Client: My target is a bacterial ArsR family transcriptional regulator: MARAGTSRTFTDTSEDARLAHAKQAPPSTETPPKPAHDLCEVEGFHPEAIARALSDLPDPNEAQRVADLFALLADPSRVRILHALAREELCVCDVAAVTGLSVSAVSHQLRLLRRAGAVAYRKEGRMAYYRLVDTRLAQLLQEVVQDAR

The starting antibody Fv is: VH: DVQLQESGPSLVKPSQTLSLTCSVTGDSVTSGYWSWIRKFPGNRLEYMGYVSNRGSAWYNPSLKSRISITRDTSKNQYYLDLNSVTTEDTATYYCANEGGLYWGQGTLVTVSA VL: DIVLTQSPATLSVTPGNSVSLSCRASQSDDLTVHWYQQKSHESPRLLIKATSTLMSGIPSRFSGSGSGTDFTLSINSVETEDFGMYFCQQNNETPYTFGGGTKLEIK

Here is the predicted structure of the unmutated complex.
Amino acid sequence: MARAGTSRTFTDTSEDARLAHAKQAPPSTETPPKPAHDLCEVEGFHPEAIARALSDLPDPNEAQRVADLFALLADPSRVRILHALAREELCVCDVAAVTGLSVSAVSHQLRLLRRAGAVAYRKEGRMAYYRLVDTRLAQLLQEVVQDAR
Amino acid sequence: DVQLQESGPSLVKPSQTLSLTCSVTGDSVTSGYWSWIRKFPGNRLEYMGYVSNRGSAWYNPSLKSRISITRDTSKNQYYLDLNSVTTEDTATYYCANEGGLYWGQGTLVTVSA
Amino acid sequence: DIVLTQSPATLSVTPGNSVSLSCRASQSDDLTVHWYQQKSHESPRLLIKATSTLMSGIPSRFSGSGSGTDFTLSINSVETEDFGMYFCQQNNETPYTFGGGTKLEIK
Repeated sequence: MARAGTSRTFTDTSEDARLAHAKQAPPSTETPPKPAHDLCEVEGFHPEAIARALSDLPDPNEAQRVADLFALLADPSRVRILHALAREELCVCDVAAVTGLSVSAVSHQLRLLRRAGAVAYRKEGRMAYYRLVDTRLAQLLQEVVQDAR
Repeated sequence: DVQLQESGPSLVKPSQTLSLTCSVTGDSVTSGYWSWIRKFPGNRLEYMGYVSNRGSAWYNPSLKSRISITRDTSKNQYYLDLNSVTTEDTATYYCANEGGLYWGQGTLVTVSA
Repeated sequence: DIVLTQSPATLSVTPGNSVSLSCRASQSDDLTVHWYQQKSHESPRLLIKATSTLMSGIPSRFSGSGSGTDFTLSINSVETEDFGMYFCQQNNETPYTFGGGTKLEIK
């Protein structure tokens, strides 16, 4: 099975697909119905473009790892929590104060992040101090936050 | 390409201080957390502590007040000092980043009279 | 302290066969473990973080699973380069701890 993009991916100039059989000559000035958006007007494969696209296509496991990394950033509260932890090792209460979230909401997000391996914590008395430990996530976060400003 | 390399003596006498250096290239010691881990004979690993992105440190309570982890940002290095060593401190010592993705090669330190 | 108990201590396997290595935690409250491989005279190599996340560059024959107190590293169709020591680690709660290791050796 070809590993090229979906049948909805285009790599060539769409040739005008006004084939003779598809162009019943109406007496009117009507144009042929346009195809639905995001679909080709004709079916075809472009072997050289497919080969180039396949040459470094992430395999499903690589693609999943990328998706999981971005999923950690797919929540505004979590972005703010991670950004704060990238700057400082903070306890749950400090994170709540910085982000304006409730302690329970912060604790929930920190558990999710810890289970993903993105943060680690240490106990000091009754306090849990968290820090960002995923190097790739930290680099990605710095870049995307800077771009959003 | 982050790389870490341990350096220091391979032999230390009991009661002395074991001092090791980790040299970091490809990243700054100020950007993240940097750890020391040791492996005893018999393959037991012990997490010793880390130095933070702010230069403060956390230490495993099992090492009590014997351990100090510091850094020098101008040399891009961080250090392990372990005081009052005994033969039970004989181990291979590793520096590593906190996430465990990058490790030094390890250095065997023998504590012997 | 969380004690991680790995079993078996030594696992002999013929290349091509599949194996599972066990890591059991003395207590668990949302615990995850990391898996490291260490070959003779080398540094530990992170294979799997957070129980099941396969690290970049690690072959897909490695996988991790588990929850609660029971965690497993699986190697499908063991290859000769897979022989060596395997350690689980938790950094969920200080002090961070490692398992005692499982030696994977050729049968």

How does it sit?

Consultant: All structures and binding effects here are computed predictions, not experimental findings. Numbering is sequential along each chain, and antibody residues are labelled VH or VL.

VL Asp30 forms salt bridges with the target's helical Arg111 and Arg114, while CDR-L3 lies along its Tyr121 to Lys123 strand. VH Tyr33, VH Tyr50, VH Glu98 and VL Tyr96 surround target Arg131, and VH Arg54 pairs with target Glu88.

Client: What happens with VH N97R and G99A plus VL D30K and N92G?

Consultant: That design is predicted to bind more weakly. In CDR-L1, VL Lys30 loses the salt bridges and brings a like charge near target Arg111, a plausible cause. VL Gly92 gives up hydrogen bonds to target Arg114 and Tyr121. In CDR-H3, VH Arg97 trades its hydrogen bond to target Thr135 for packing, while VH Ala99 gains a backbone bond to target Val133. The start remains the baseline.

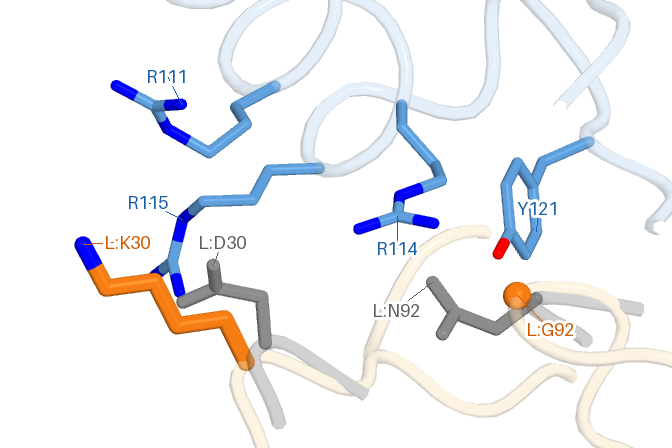
VL D30K and N92G near target Arg111, Arg114, Arg115 and Tyr121, with old side chains gray, new ones orange and target residues blue. The close-ups each come from a single predicted structure, whose polar contacts are dashed; the text counts only contacts that most of the models share.

Client: And VH Y50Q and E98D with VL N91Y and T94D?

Consultant: Predicted binding is about the same, so the baseline stays. In CDR-H2, VH Gln50 loses the tyrosine's hydrogen bonds to target Glu89, Arg122 and Arg131, but VH Asp98 preserves the Arg131 salt bridge. VL Tyr91 adds packing on target Ala120, and VL Asp94 still rests on Arg122. Gains and losses may cancel.

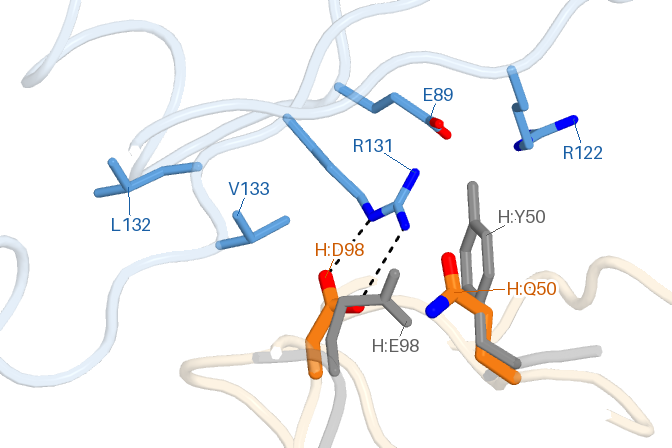
VH E98D and Y50Q beside target Glu89, Arg122, Arg131 and Val133.

Client: What about VH Y50Q with VL N91W, N92H and T94Q?

Consultant: The predicted effect is strongly negative, with no reliable pose to inspect. VH Gln50 also appeared in the neutral design, so I suspect the three larger CDR-L3 side chains, which may crowd the target's strand.

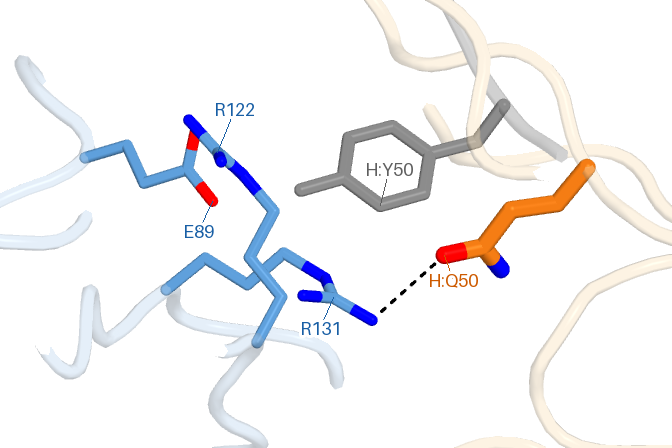
VH Y50Q with target Glu89, Arg122 and Arg131.

Client: Suppose we combine VH Y33E with VL D30Y, L54Q and N91M?

Consultant: This is expected to be a much weaker binder, and its placement is uncertain. It removes the VL Asp30 charge and the VH Tyr33 ring that lay against target Arg131. Those seem likelier causes than VL positions 54 and 91, which only grazed the target.

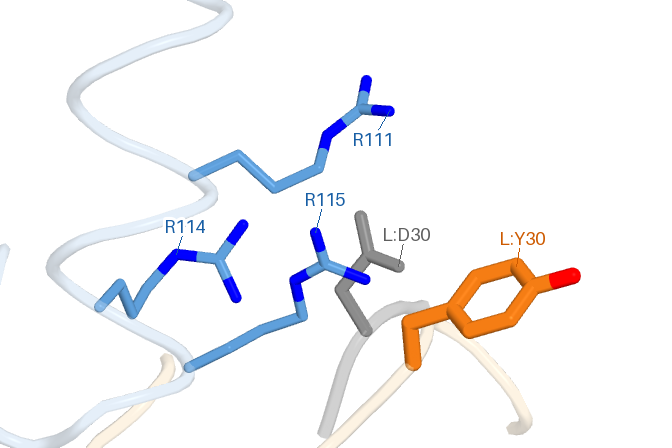
VL D30Y laid onto the baseline pose, near target Arg111, Arg114 and Arg115.

Client: How do VL N91G and T94S fare?

Consultant: They are predicted to strengthen binding, and this becomes the baseline. The pose shifts, and VL Ser94 keeps its packing on target Arg122 while adding hydrogen bonds to Arg131 and the Tyr121 backbone. VL Gly91 makes little contact, but VL Asn92 now pairs backbone to backbone with Tyr121, though it loses its bond to Arg114. Together, the smaller residues may let CDR-L3 fit the strand better.

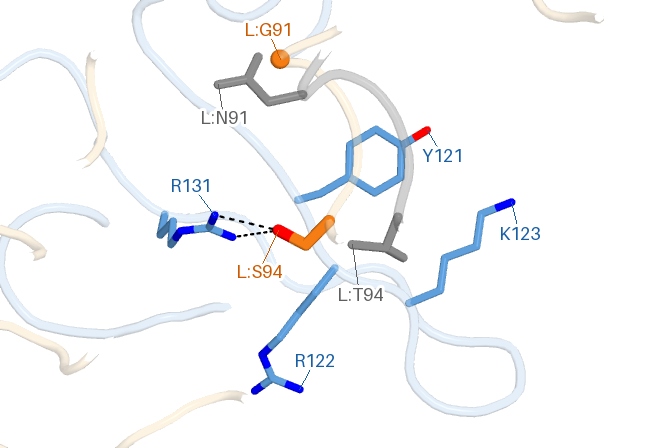
VL T94S and N91G alongside target Tyr121, Arg122, Lys123 and Arg131.

Client: What do VH Y33S and Y102R do?

Consultant: The predicted effect is negative, so neither is kept. In CDR-H1, VH Tyr33 packed against target Glu89 and Arg131, and serine seems too small to replace it. VH Arg102 loses the tyrosine's hydrogen bond to target Arg136, another positive residue. As the pose shifts, VH Asn97 also releases target Thr135.

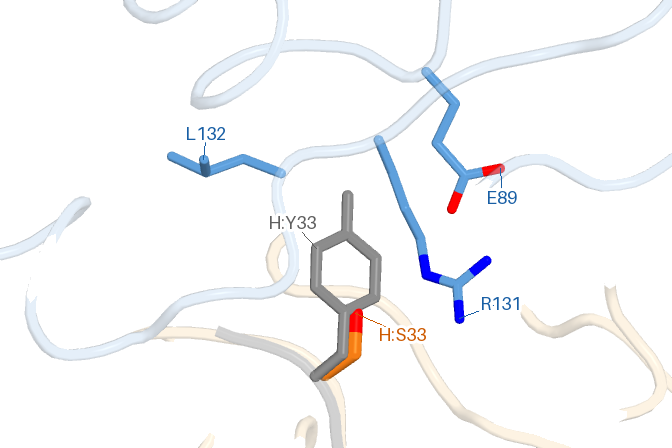
VH Y33S next to target Glu89, Arg131 and Leu132.

Client: And VH N53K with G99D?

Consultant: This design is predicted to bind more tightly and becomes the baseline. VH Gly99 only brushed target Val133, whereas aspartate, in a shifted pose, hydrogen-bonds to both the side chain and backbone of Thr135. That probably outweighs the like charge of nearby target Asp134. VH Lys53 keeps the asparagine's bond to the target Ala86 backbone, so its contribution is unclear.

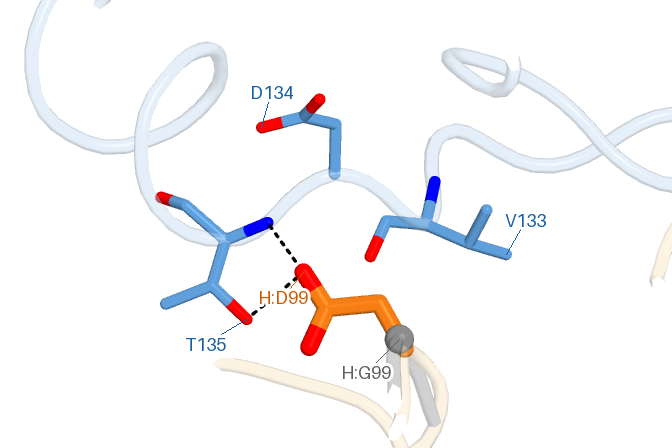
VH G99D with target Val133, Asp134 and Thr135.

Client: What about VH D99N and VL S94T?

Consultant: They are predicted to weaken binding sharply, despite being conservative. VH Asn99 escapes the like charge but loses the bond to the target Thr135 backbone, where a carboxylate is probably the better acceptor. VL Thr94 loses the serine's bonds to target Tyr121 and Arg131, bonding to the Lys123 backbone instead. The pose shifts too, and either mutation could be responsible.

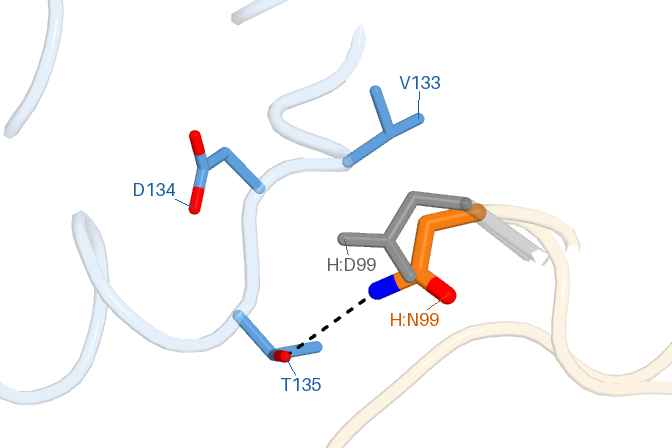
VH D99N beside target Val133, Asp134 and Thr135.

Client: How about VH R54Y and VL T32W?

Consultant: Expect a far weaker binder, without a dependable pose. Tyrosine cannot replace the salt bridge from VH Arg54 to target Glu88, and tryptophan may be too bulky where VL Thr32 rested on target Arg115.

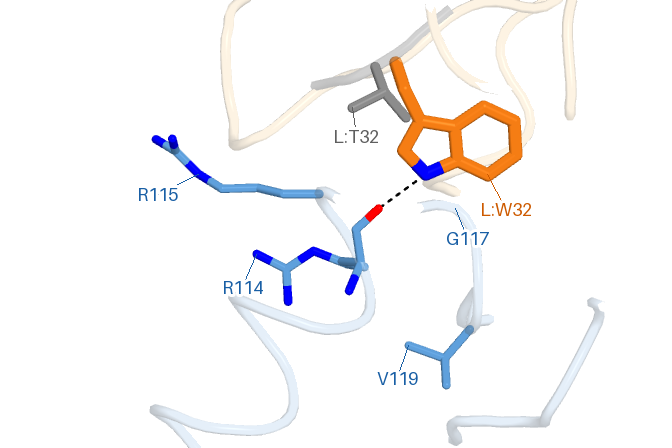
VL T32W near target Arg114, Arg115, Gly117 and Val119.

Client: And VH E98V with VL D30L?

Consultant: The predicted effect is heavily negative, and no trustworthy complex emerges. VH Glu98 paired with target Arg131, and VL Asp30 with Arg114 and Arg115. Hydrophobic replacements presumably leave those arginines without charge partners.

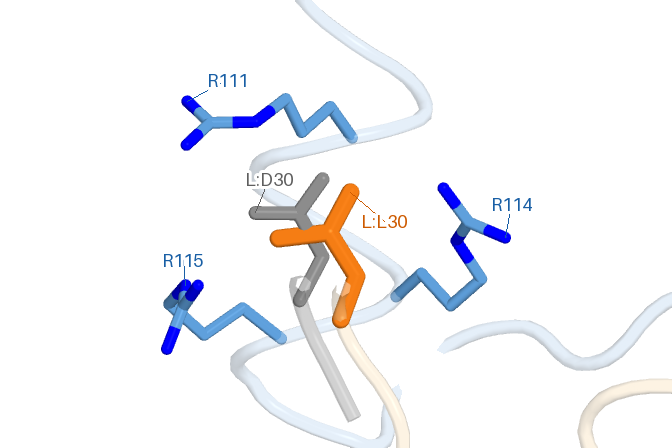
VL D30L facing target Arg111, Arg114 and Arg115.

Client: What happens with VH Y33R, E98R and L101Y plus VL N92I?

Consultant: It is predicted to bind much more weakly, with the pose unresolved. Two new arginines occupy positions that faced target Arg131, so repulsion is plausible. VL Ile92 also replaces an asparagine bonded to the backbone of target Arg114 and Tyr121. VH Leu101 had little contact to lose.

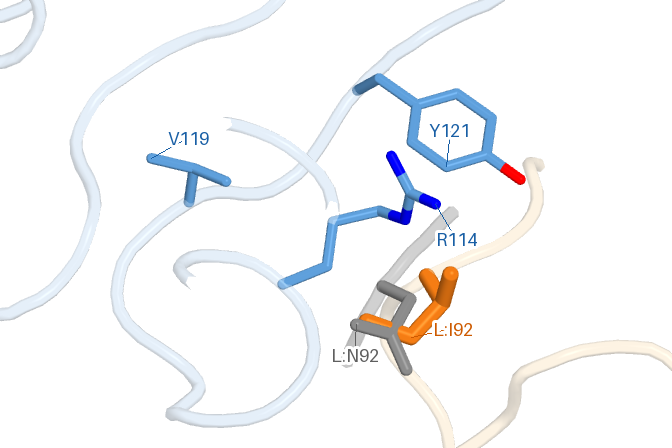
VL N92I laid onto the baseline pose, with target Arg114, Val119 and Tyr121.

Client: What about VH Y50L and K53E?

Consultant: These are predicted to weaken binding greatly. VH Leu50 loses the hydrogen bonds to target Glu89 and Arg122 and most contact with Arg131. VH Glu53 loses the bond to the Ala86 backbone and may dislike this acidic loop region. Since a design with VH Gln50 held level, the missing tyrosine may not explain everything.

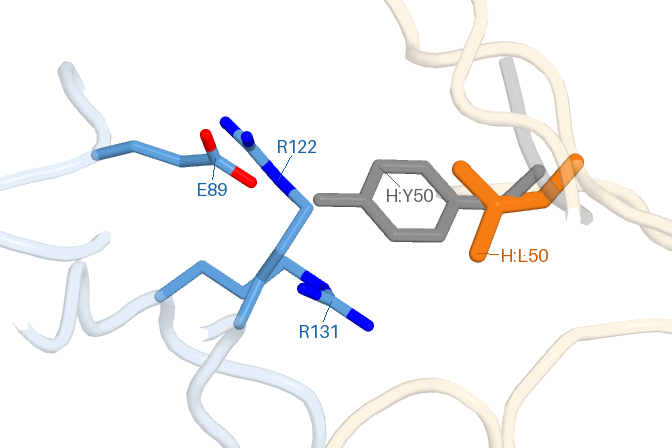
VH Y50L near target Glu89, Arg122 and Arg131.

Client: And VH D27Y, Y33I and S52N with VL M55L?

Consultant: That is expected to be a stronger binder, making it the baseline. VH Tyr27 packs on target Gln139, where aspartate made no lasting contact. VH Asn52 reaches target Glu89 with a hydrogen bond that serine lacked. VH Ile33 still packs on Arg131, suggesting that nonpolar bulk suffices, and VL Leu55, like methionine, only skims target Arg65. The gains apparently outweigh lost bonds to target Arg122 and Ala86, though no mutation is isolated.

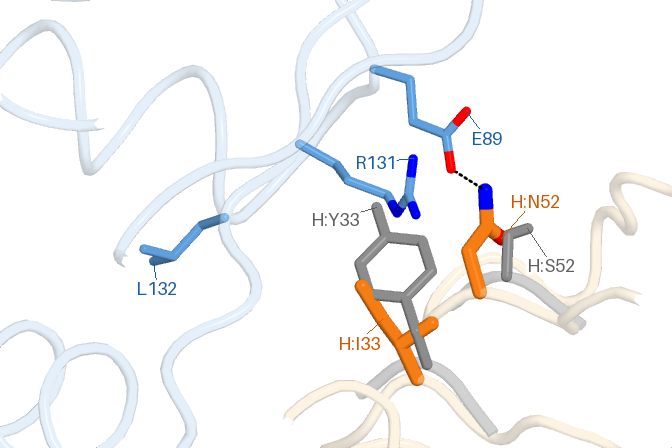
VH Y33I and S52N with target Glu89, Arg131 and Leu132.

Client: How do VH L101F and VL D30Y, T32E and L54V fare?

Consultant: The predicted effect is severely negative, leaving no credible pose. VL Asp30 bridged target Arg111, Arg114 and Arg115, and an acid at VL position 32 does not rescue this combination. Disturbing VH Leu101's packing on target Thr135 and Arg136, or VL Leu54's backbone bond to Arg65, may also contribute.

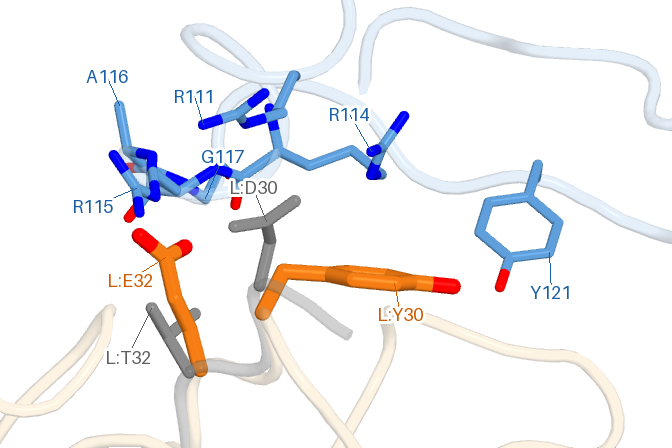
VL D30Y and T32E laid onto the baseline pose, near target Arg111, Arg114 and Arg115.

Client: Which design is best overall?

Consultant: The one carrying VH D27Y, Y33I, S52N, N53K and G99D with VL M55L, N91G and T94S. It is predicted to bind far more tightly than the start, with a confidently modelled interface.

Its sequence is: VH: DVQLQESGPSLVKPSQTLSLTCSVTGYSVTSGIWSWIRKFPGNRLEYMGYVNKRGSAWYNPSLKSRISITRDTSKNQYYLDLNSVTTEDTATYYCANEDGLYWGQGTLVTVSA VL: DIVLTQSPATLSVTPGNSVSLSCRASQSDDLTVHWYQQKSHESPRLLIKATSTLLSGIPSRFSGSGSGTDFTLSINSVETEDFGMYFCQQGNESPYTFGGGTKLEIK

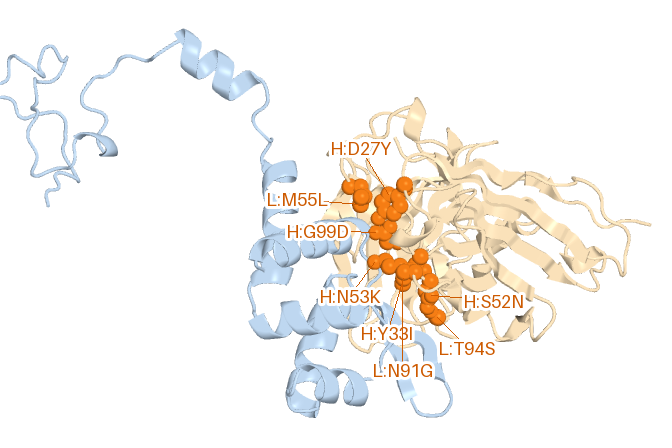
The whole final complex, with the target pale blue, the binder pale orange and side chains that differ from the start as orange spheres.

Client: So what does this target want from a binder?

Consultant: The predictions favor acids facing its arginines: VL Asp30 at Arg111, Arg114 and Arg115, and an acid at VH 98 for Arg131. They favor small residues at VL 91 and 94 along the Tyr121 strand, with Asn at VL 92, and nonpolar bulk at VH 33 against Arg131. The target's Glu88 and Glu89 suit VH Arg54, Tyr50 and Asn52, its Thr135 suits VH Asn97 and Asp99, and its Gln139 accommodates VH Tyr27.

The predictions argue against removing those acids, placing positive charges opposite the arginines, or enlarging several CDR-L3 residues at once. Because the mutations came in groups, each single-position preference remains an inference.